Designing a minibinder against L-2-amino-thiazoline-4-carboxylic acid hydrolase

A tryptophan, flanked by phenylalanines on a helix near the start of the chain, marks our site on L-2-amino-thiazoline-4-carboxylic acid hydrolase from Eubacteriales. Facing it is a 64-residue minibinder with two helices. Every structure and every change in binding described here is computed, and none is measured at the bench.

The target, possibly one domain of the enzyme: MDSNMVFWFQGFEKGIAALEQIEREKLFRACGKNCVQQGTLAFYQELYQAAGGDVHRFFTAVNEFPGLRSETIEEQKAYFFSFEQCSCVLYTEGYVRSPLLCECSRQSILFALETLWPDKRFRVEPNGTILSGSKECKWKIILE

The starting binder: SSTEERIKESIRIMEEATKHFEEALKEALENGDYEEAKKIEKIFTMMEDMFEPLLEILREKLNQ

In silico complex, binder last:
């Protein structure tokens, strides 16, 4: 493994910091879609099937899995969805520490929800992430 | 501007990184070091997936 990986990913961090937020959203839409399709989407699809396609049962079922948590804000309308640990490989390998990377996770979650429920609209808002200094990565999911 | 200089430096570093790992992969394969080549290939694929879309946006910004 080349010991200069951190230096080279500093170029990536500088680049994403130079973008406007909408440009980061565009960038990470593609990355997030690719990332979630590496296994996580299949897991969400299994939960969806077990829930019979019901949003509330889906988020309730999340609580049965180690490292994941959901809290109901308003049934069928709004939920917190949390990860105990950041699973982004760029973070876990120590290459990237910028919280701007969390846009990839936001887009991954959004894409997954849109895939499971194509006739629904979702908003995914950060509510504290590990890269931003929180103990976990917490997302507010709002059905519109 | 200093924003333009930051964009140029980001592009320079990412282009050099991509070239470096492409060359490292070729060398590992030529030497028959297939475990090392496997590790490098994973890194190179990740870099292509992450760096190339960003490079495209940054290059476009420099041309505006």
């Amino acid at each position: 493994m080349d010991s200069n990986m951190v230096f080279w990913f500093q170029g990536f961090e500088k680049g994403i910091a130079a973008l406007e937020q909408i440009e980061r959203e565009k960038l990470f839409r593609a990355c997030g879609k690719n990332c979630v399709q590496q296994g996580t989407l299949a897991f969400y699809q299994e939960l969806y099937q077990a829930a019979g396609g019901d949003v509330h049962r889906f988020f309730t079922a999340v609580n049965e899995f180690p490292g994941l948590r959901s809290e109901t804000i308003e049934e069928q309308k709004a939920y917190f969805f949390s990860f105990e640990q950041c699973s982004c490989v760029l973070y876990t390998e120590g290459y990237v520490r910028s919280p701007l990377l969390c846009e990839c996770s936001r887009q991954s979650i959004l894409f997954a929800l849109e895939t499971l429920w194509p006739d629904k609209r979702f908003r995914v808002e950060p509510n504290g992430t590990i890269l931003s200094g929180s103990k976990e990565c917490k997302w507010k999911i709002i059905l519109e | 501007s200093s924003t333009e200089e930051r964009i140029k430096e980001s592009i320079r570093i990412m282009e050099e990184a991509t070239k470096h790992f492409e060359e490292a992969l070729k060398e590992a394969l030529e030497n028959g070091d297939y475990e090392e080549a496997k590790k490098i290939e994973k890194i190179f694929t990740m870099m292509e997936d992450m760096f190339e879309p960003l490079l495209e946006i940054l290059r476009e910004k420099l041309n505006q």

Each mutant is made from the baseline, the best binder so far, and compared with it.

1. What happens if we change S to I at position 10, where the serine lies against the target's K14 and hydrogen bonds to the backbone of its G11 and G15? The mutant ranks lower. Isoleucine still meets K14 but loses the hydrogen bonds. Glycines leave their backbone exposed, which probably suits a small hydroxyl better than a branched hydrocarbon.

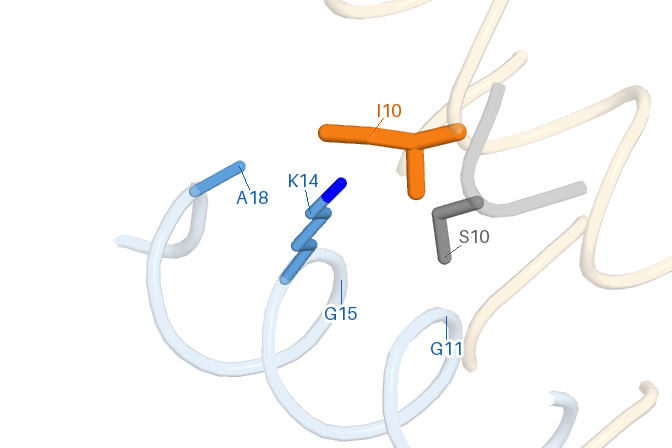
S to I at position 10 near the target's G11, K14 and G15, with the old side chain gray, the new one orange and target residues blue. Dashes in these pictures mark polar contacts in a single prediction; the text follows the consensus of the predictions, so the two can differ.

2. The binder's F51 rests against the target's F9 and F12, so how does F to T at position 51 fare? It is predicted to stabilize the complex greatly and becomes the baseline. Threonine hydrogen bonds to the target's W8, which the binder's M14 now touches too. A smaller side chain may give that tryptophan room to settle between the helices.

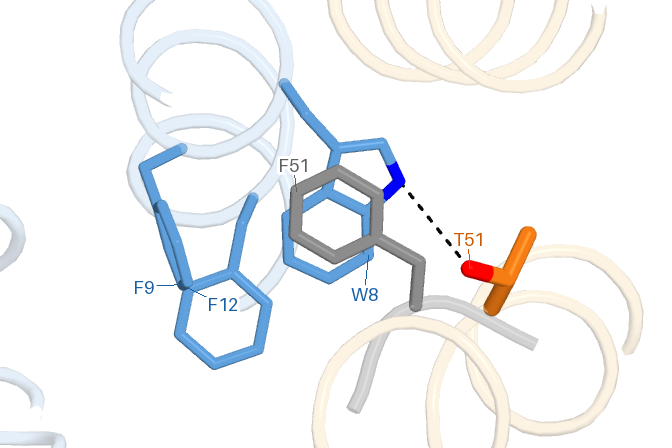
F to T at position 51, with the target's W8, F9 and F12.

3. Now take M to E at position 14, L to V at 54 and K to R at 61. The methionine touches the target's W8, G11 and F12, the leucine its F12, L19 and L27, and the lysine its L19 and E23. What follows? The mutant ranks far lower, with no reliable placement on the target. Disturbed hydrophobic packing is a plausible cause, but we cannot apportion blame.

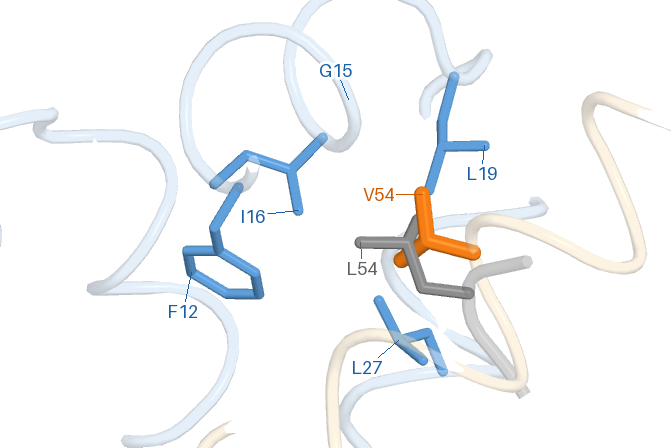
L to V at position 54, with the target's F12, L19 and L27.

4. How about M to Y at position 50, where methionine sits among the target's F12, F28 and C31? We expect a weaker binder. Tyrosine keeps F12 and C31 but exchanges F28 for the target's L90. Its rigid, polar-tipped ring may fit this greasy pocket less well.

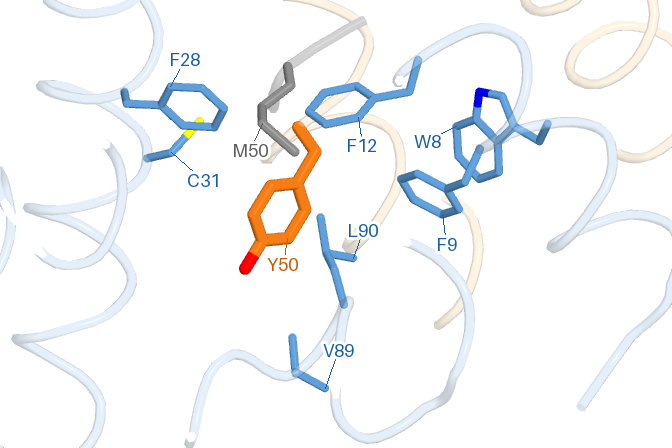
M to Y at position 50, among the target's F12, F28, C31 and L90.

5. The binder's K39 and K61 form salt bridges with the target's E93 and E23, respectively, and its F44 touches the target's M5. What comes of K to L at position 39, F to N at 44 and K to E at 61? Together they are predicted to weaken binding sharply. Both bridges vanish, the asparagine only grazes M5, and the new glutamate faces a like charge. Any of these could contribute.

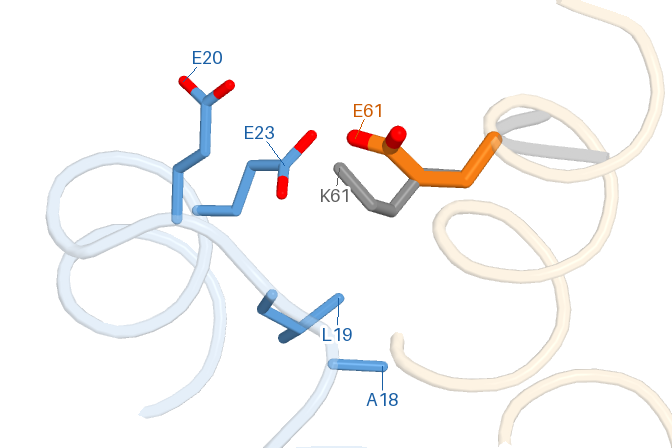
K to E at position 61, near the target's L19 and E23.

6. Consider S to E at position 10, K to A at 39 and I to H at 43. The serine bonds to the target's glycines, the lysine pairs with its E93, and the isoleucine nestles among its M5, F9, V89, L90 and Y95. Where does this mutant land? Far lower in the ranking, and without a trustworthy bound structure. Polar histidine in a hydrophobic cluster is one suspect of several.

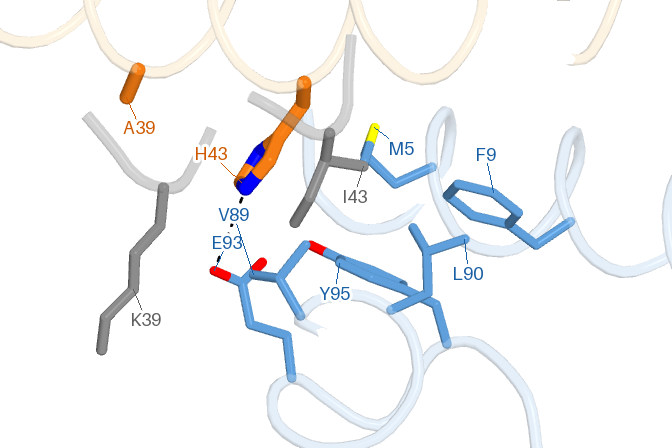
I to H at position 43 and K to A at 39, with the target's M5, F9, L90 and E93.

7. What does one extra methylene do, in D to E at position 49, where aspartate hydrogen bonds to the target's N34? It is predicted to destabilize the complex severely. Glutamate keeps that bond and adds packing against N34, so the local contacts offer no explanation. Elsewhere, the binder's T51 loses its bond to the target's W8.

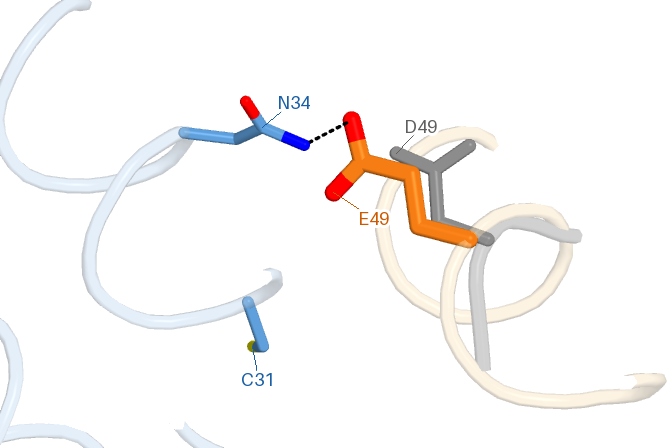
D to E at position 49, beside the target's C31 and N34.

8. The binder's K61 leans on the target's L19 and pairs with its E23, so what of K to R at position 61 alone? The mutant ranks lower. Arginine keeps the salt bridge and bonds to the backbone of the target's A18, but leaves L19. Lysine's hydrocarbon stem may matter alongside its charge.

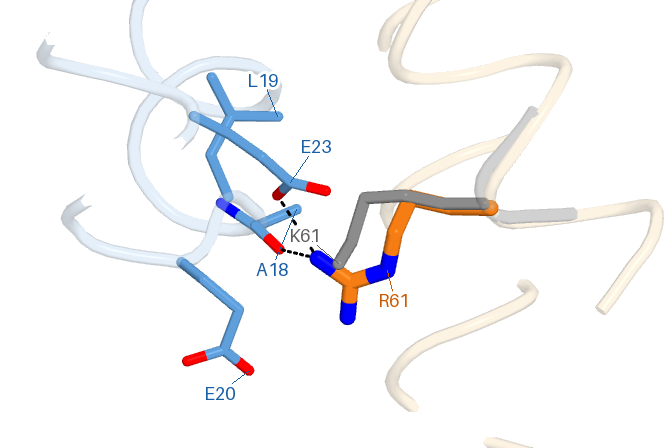
K to R at position 61, with the target's A18, L19 and E23.

9. Next come I to N at position 13, E to V at 16 and M to L at 50. The isoleucine touches the target's F7, G11 and K14, the glutamate its F7, and the methionine its F12, F28 and C31. What is the result? This mutant is expected to be a much stronger binder and becomes the baseline. Asparagine hydrogen bonds to the F7 backbone, valine offers that ring a nonpolar neighbor, and leucine adds the target's L27 to the pocket contacts. Each looks sensible, but none is tested alone.

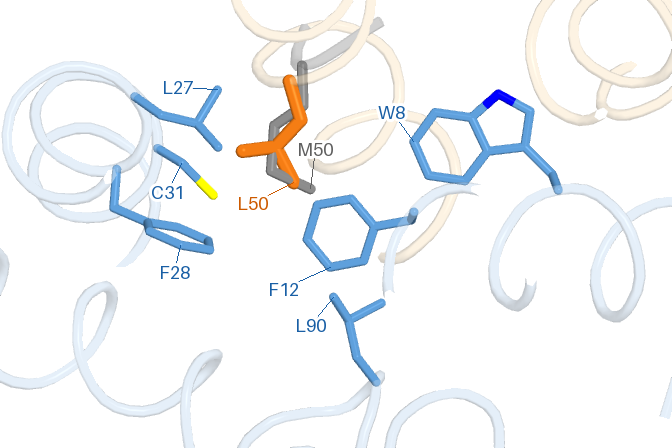
M to L at position 50, among the target's F12, L27, F28 and C31.

10. How do F to A at position 21, E to R at 23 and K to R at 61 combine? The phenylalanine spans the target's M5, W8 and F9, the glutamate has no lasting partner, and the lysine meets the target's L19 and E23. The prediction is greatly weakened binding. Alanine reaches only M5, the arginine at 23 stays unengaged, and the one at 61 retains just the salt bridge. Lost packing may be responsible.

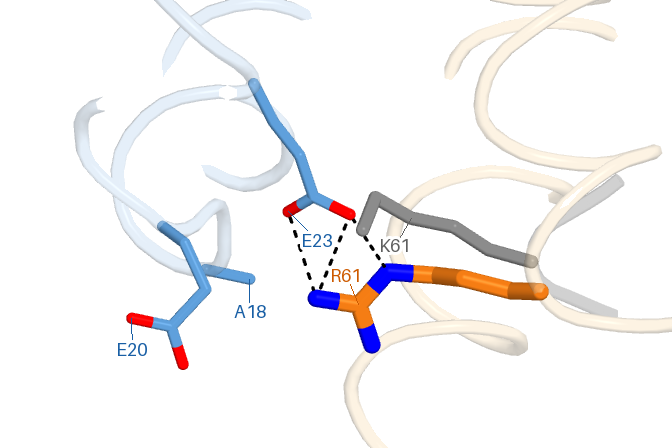
K to R at position 61 near the target's A18 and E23, with the old binder overlaid on the new pose.

11. The binder's D49 now touches the target's C31 as well as bonding to its N34. What if we change D to W at position 49? The mutant ranks about level, and the baseline stays. Tryptophan loses the bond but spreads over the target's C31, N34, C35 and Q38, perhaps an even trade. Size alone therefore cannot explain the glutamate result here.

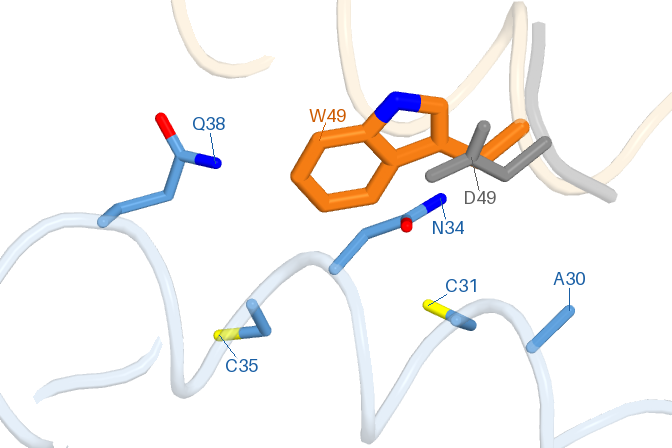
D to W at position 49, with the target's C31, N34, C35 and Q38.

12. With the binder's M14 lying against the target's W8, what does M to E at position 14 do by itself? The complex is predicted to be strongly destabilized. Glutamate still touches W8, but the binder's S10 loses its bond to the target's G11. Sheltering a charge from water beside the ring is probably costly.

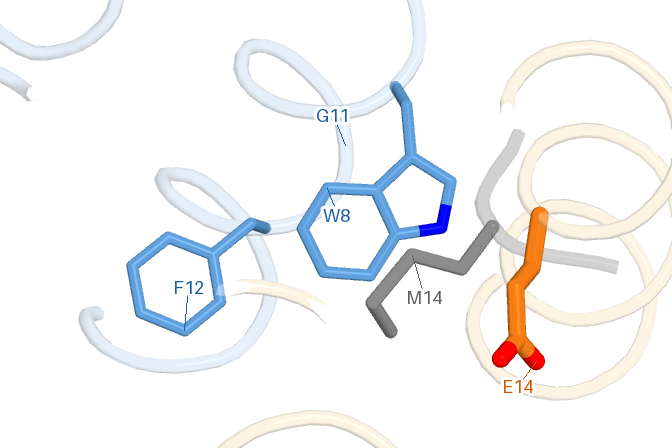
M to E at position 14, with the target's W8, G11 and F12.

13. Try I to T at position 7, A to L at 24 and L to F at 54. The isoleucine meets the target's A18, the alanine its D2 and M5, and the leucine its F12, L19 and L27. What should we expect? A much weaker binder. Threonine lets go of A18, the new leucine keeps alanine's partners, and phenylalanine adds the target's G15. Crowding or the lost contact could be responsible.

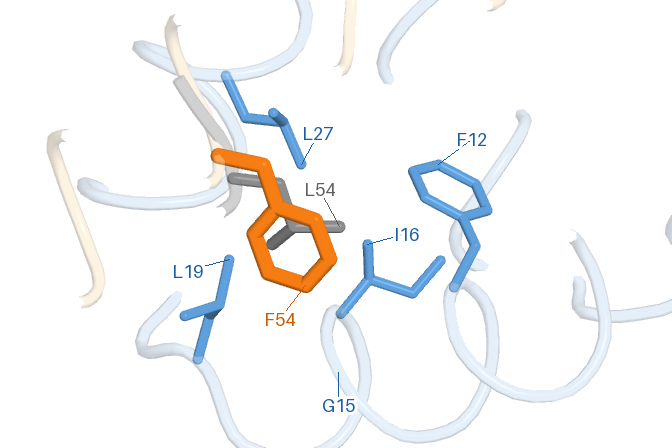
L to F at position 54, with the target's F12, G15, L19 and L27.

14. What about S to I at position 10, M to E at 14 and E to R at 23? The serine bonds to the target's glycines, the methionine touches its W8, and the glutamate is free. The mutant ranks far lower. Arginine gains a salt bridge with the target's D2, but the other new residues merely brush W8. That bridge apparently cannot offset two changes that each hurt alone.

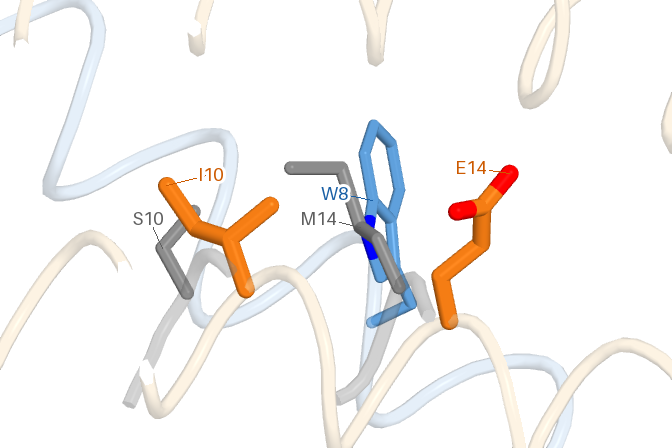
S to I at position 10 and M to E at 14 near the target's W8, with the old binder overlaid on the new pose.

15. How much rides on F to A at position 21 alone, given the ring's contacts with the target's M5, W8 and F9? Binding is predicted to weaken greatly. Alanine scarcely reaches M5 and misses both aromatics, probably leaving a hollow in the interface.

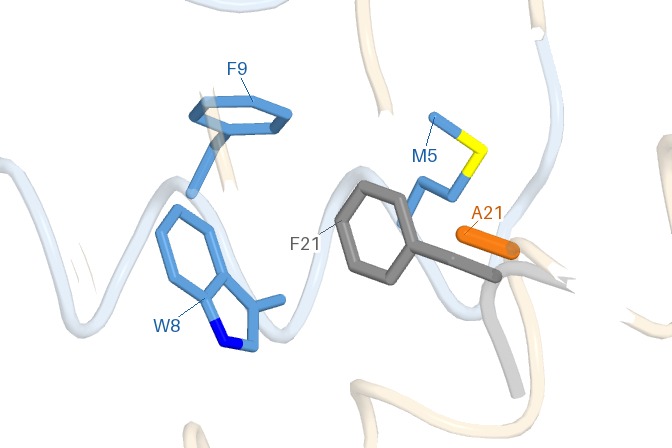
F to A at position 21, with the target's M5, W8 and F9.

16. The binder's T51 sits against the target's W8, so what does T to W at position 51 bring? The mutant is expected to be a far weaker binder. The new ring still touches W8, and few other contacts move. Since phenylalanine also trails threonine here, we can infer that this spot disfavors bulky aromatics.

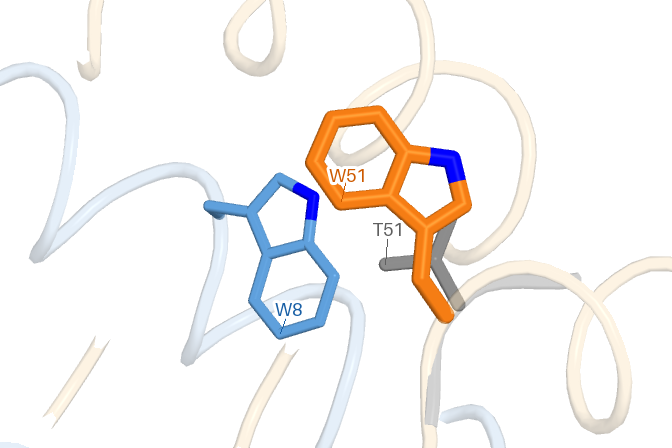
T to W at position 51, beside the target's W8.

17. Suppose we change S to I at position 10, I to V at 57 and Q to N at 64. The serine bonds to the target's glycines, the isoleucine touches its L19 and E23, and the glutamine has no regular partner. What then? The ranking drops steeply. Valine keeps both contacts and asparagine stays free, while the isoleucine at 10 loses the glycine bonds, making it the likeliest cause.

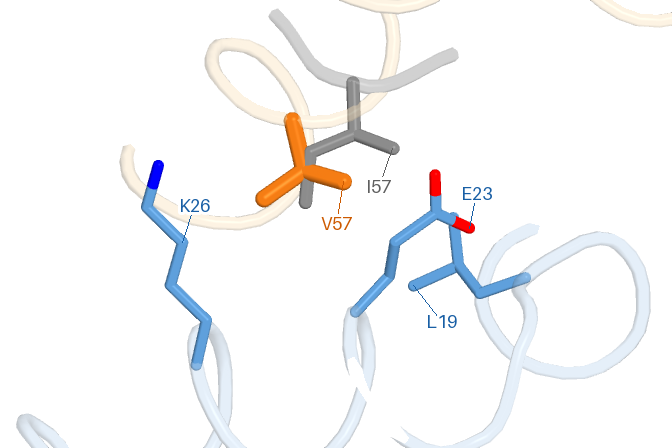
I to V at position 57, with the target's L19, E23 and K26.

18. Where do M to E at position 14, L to V at 54 and I to V at 57 lead? The old residues touch the target's W8, its F12, L19 and L27, and its L19 and E23, respectively. Severe destabilization of the complex is predicted, and no dependable pose emerges. The glutamate is damaging alone, so the valines' share is unknown.

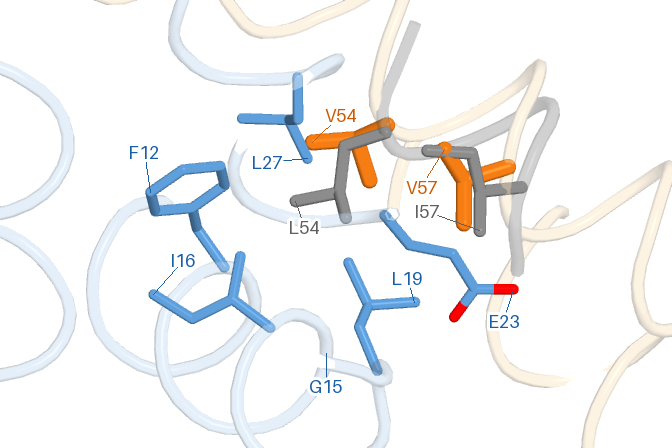
L to V at position 54 and I to V at 57, with the target's F12, L19, E23 and L27.

19. The binder's S10 and N13 bond to the target's backbone, and its F21 covers the target's M5, W8 and F9. What do S to K at position 10, N to S at 13 and F to E at 21 produce? The mutant ranks far lower. Lysine finds no stable partner, serine only skims W8, and glutamate keeps just M5. Losing backbone bonds and aromatic packing together probably explains it.

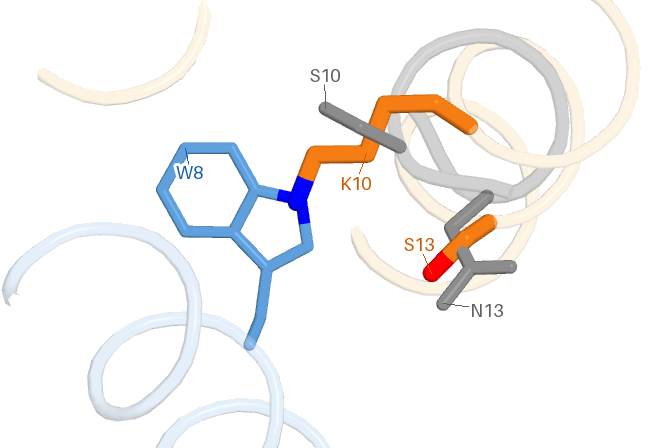
S to K at position 10 and N to S at 13 near the target's W8, with the old binder overlaid on the new pose.

The best design is mutant 9, which carries F to T at position 51, I to N at 13, E to V at 16 and M to L at 50. It ranks far higher than the start, and its interface is predicted with confidence.

Its sequence: SSTEERIKESIRNMEVATKHFEEALKEALENGDYEEAKKIEKIFTMMEDLTEPLLEILREKLNQ

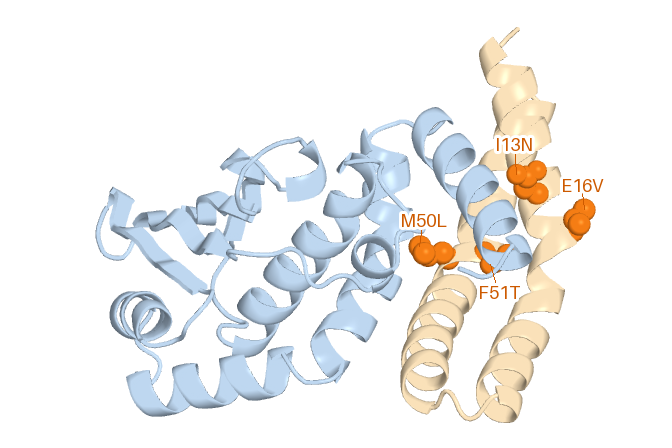
The final complex, with the target pale blue, the binder pale orange and side chains that differ from the start as orange spheres.

So what does this target want? Around its W8, the predictions favor phenylalanine at binder position 21, nonpolar methionine at 14 and small threonine at 51. Along its exposed backbone at G11 and G15, they favor serine at 10. Asparagine at 13 and valine at 16 by the target's F7, and leucine at 50 in its F12 pocket, are favored as a group.

The binder's I43 and L54 fill hydrophobic patches, while its K39 and K61 pair with the target's E93 and E23. Of these, only position 61 is changed alone, and lysine outranks arginine there.

The predictions argue against bulky aromatics at binder position 51, tyrosine at 50, isoleucine at 10, alanine at 21, and glutamate at 14 or 49. Overall, they favor snug nonpolar packing, with compact polar side chains placed where the target offers a hydrogen bond.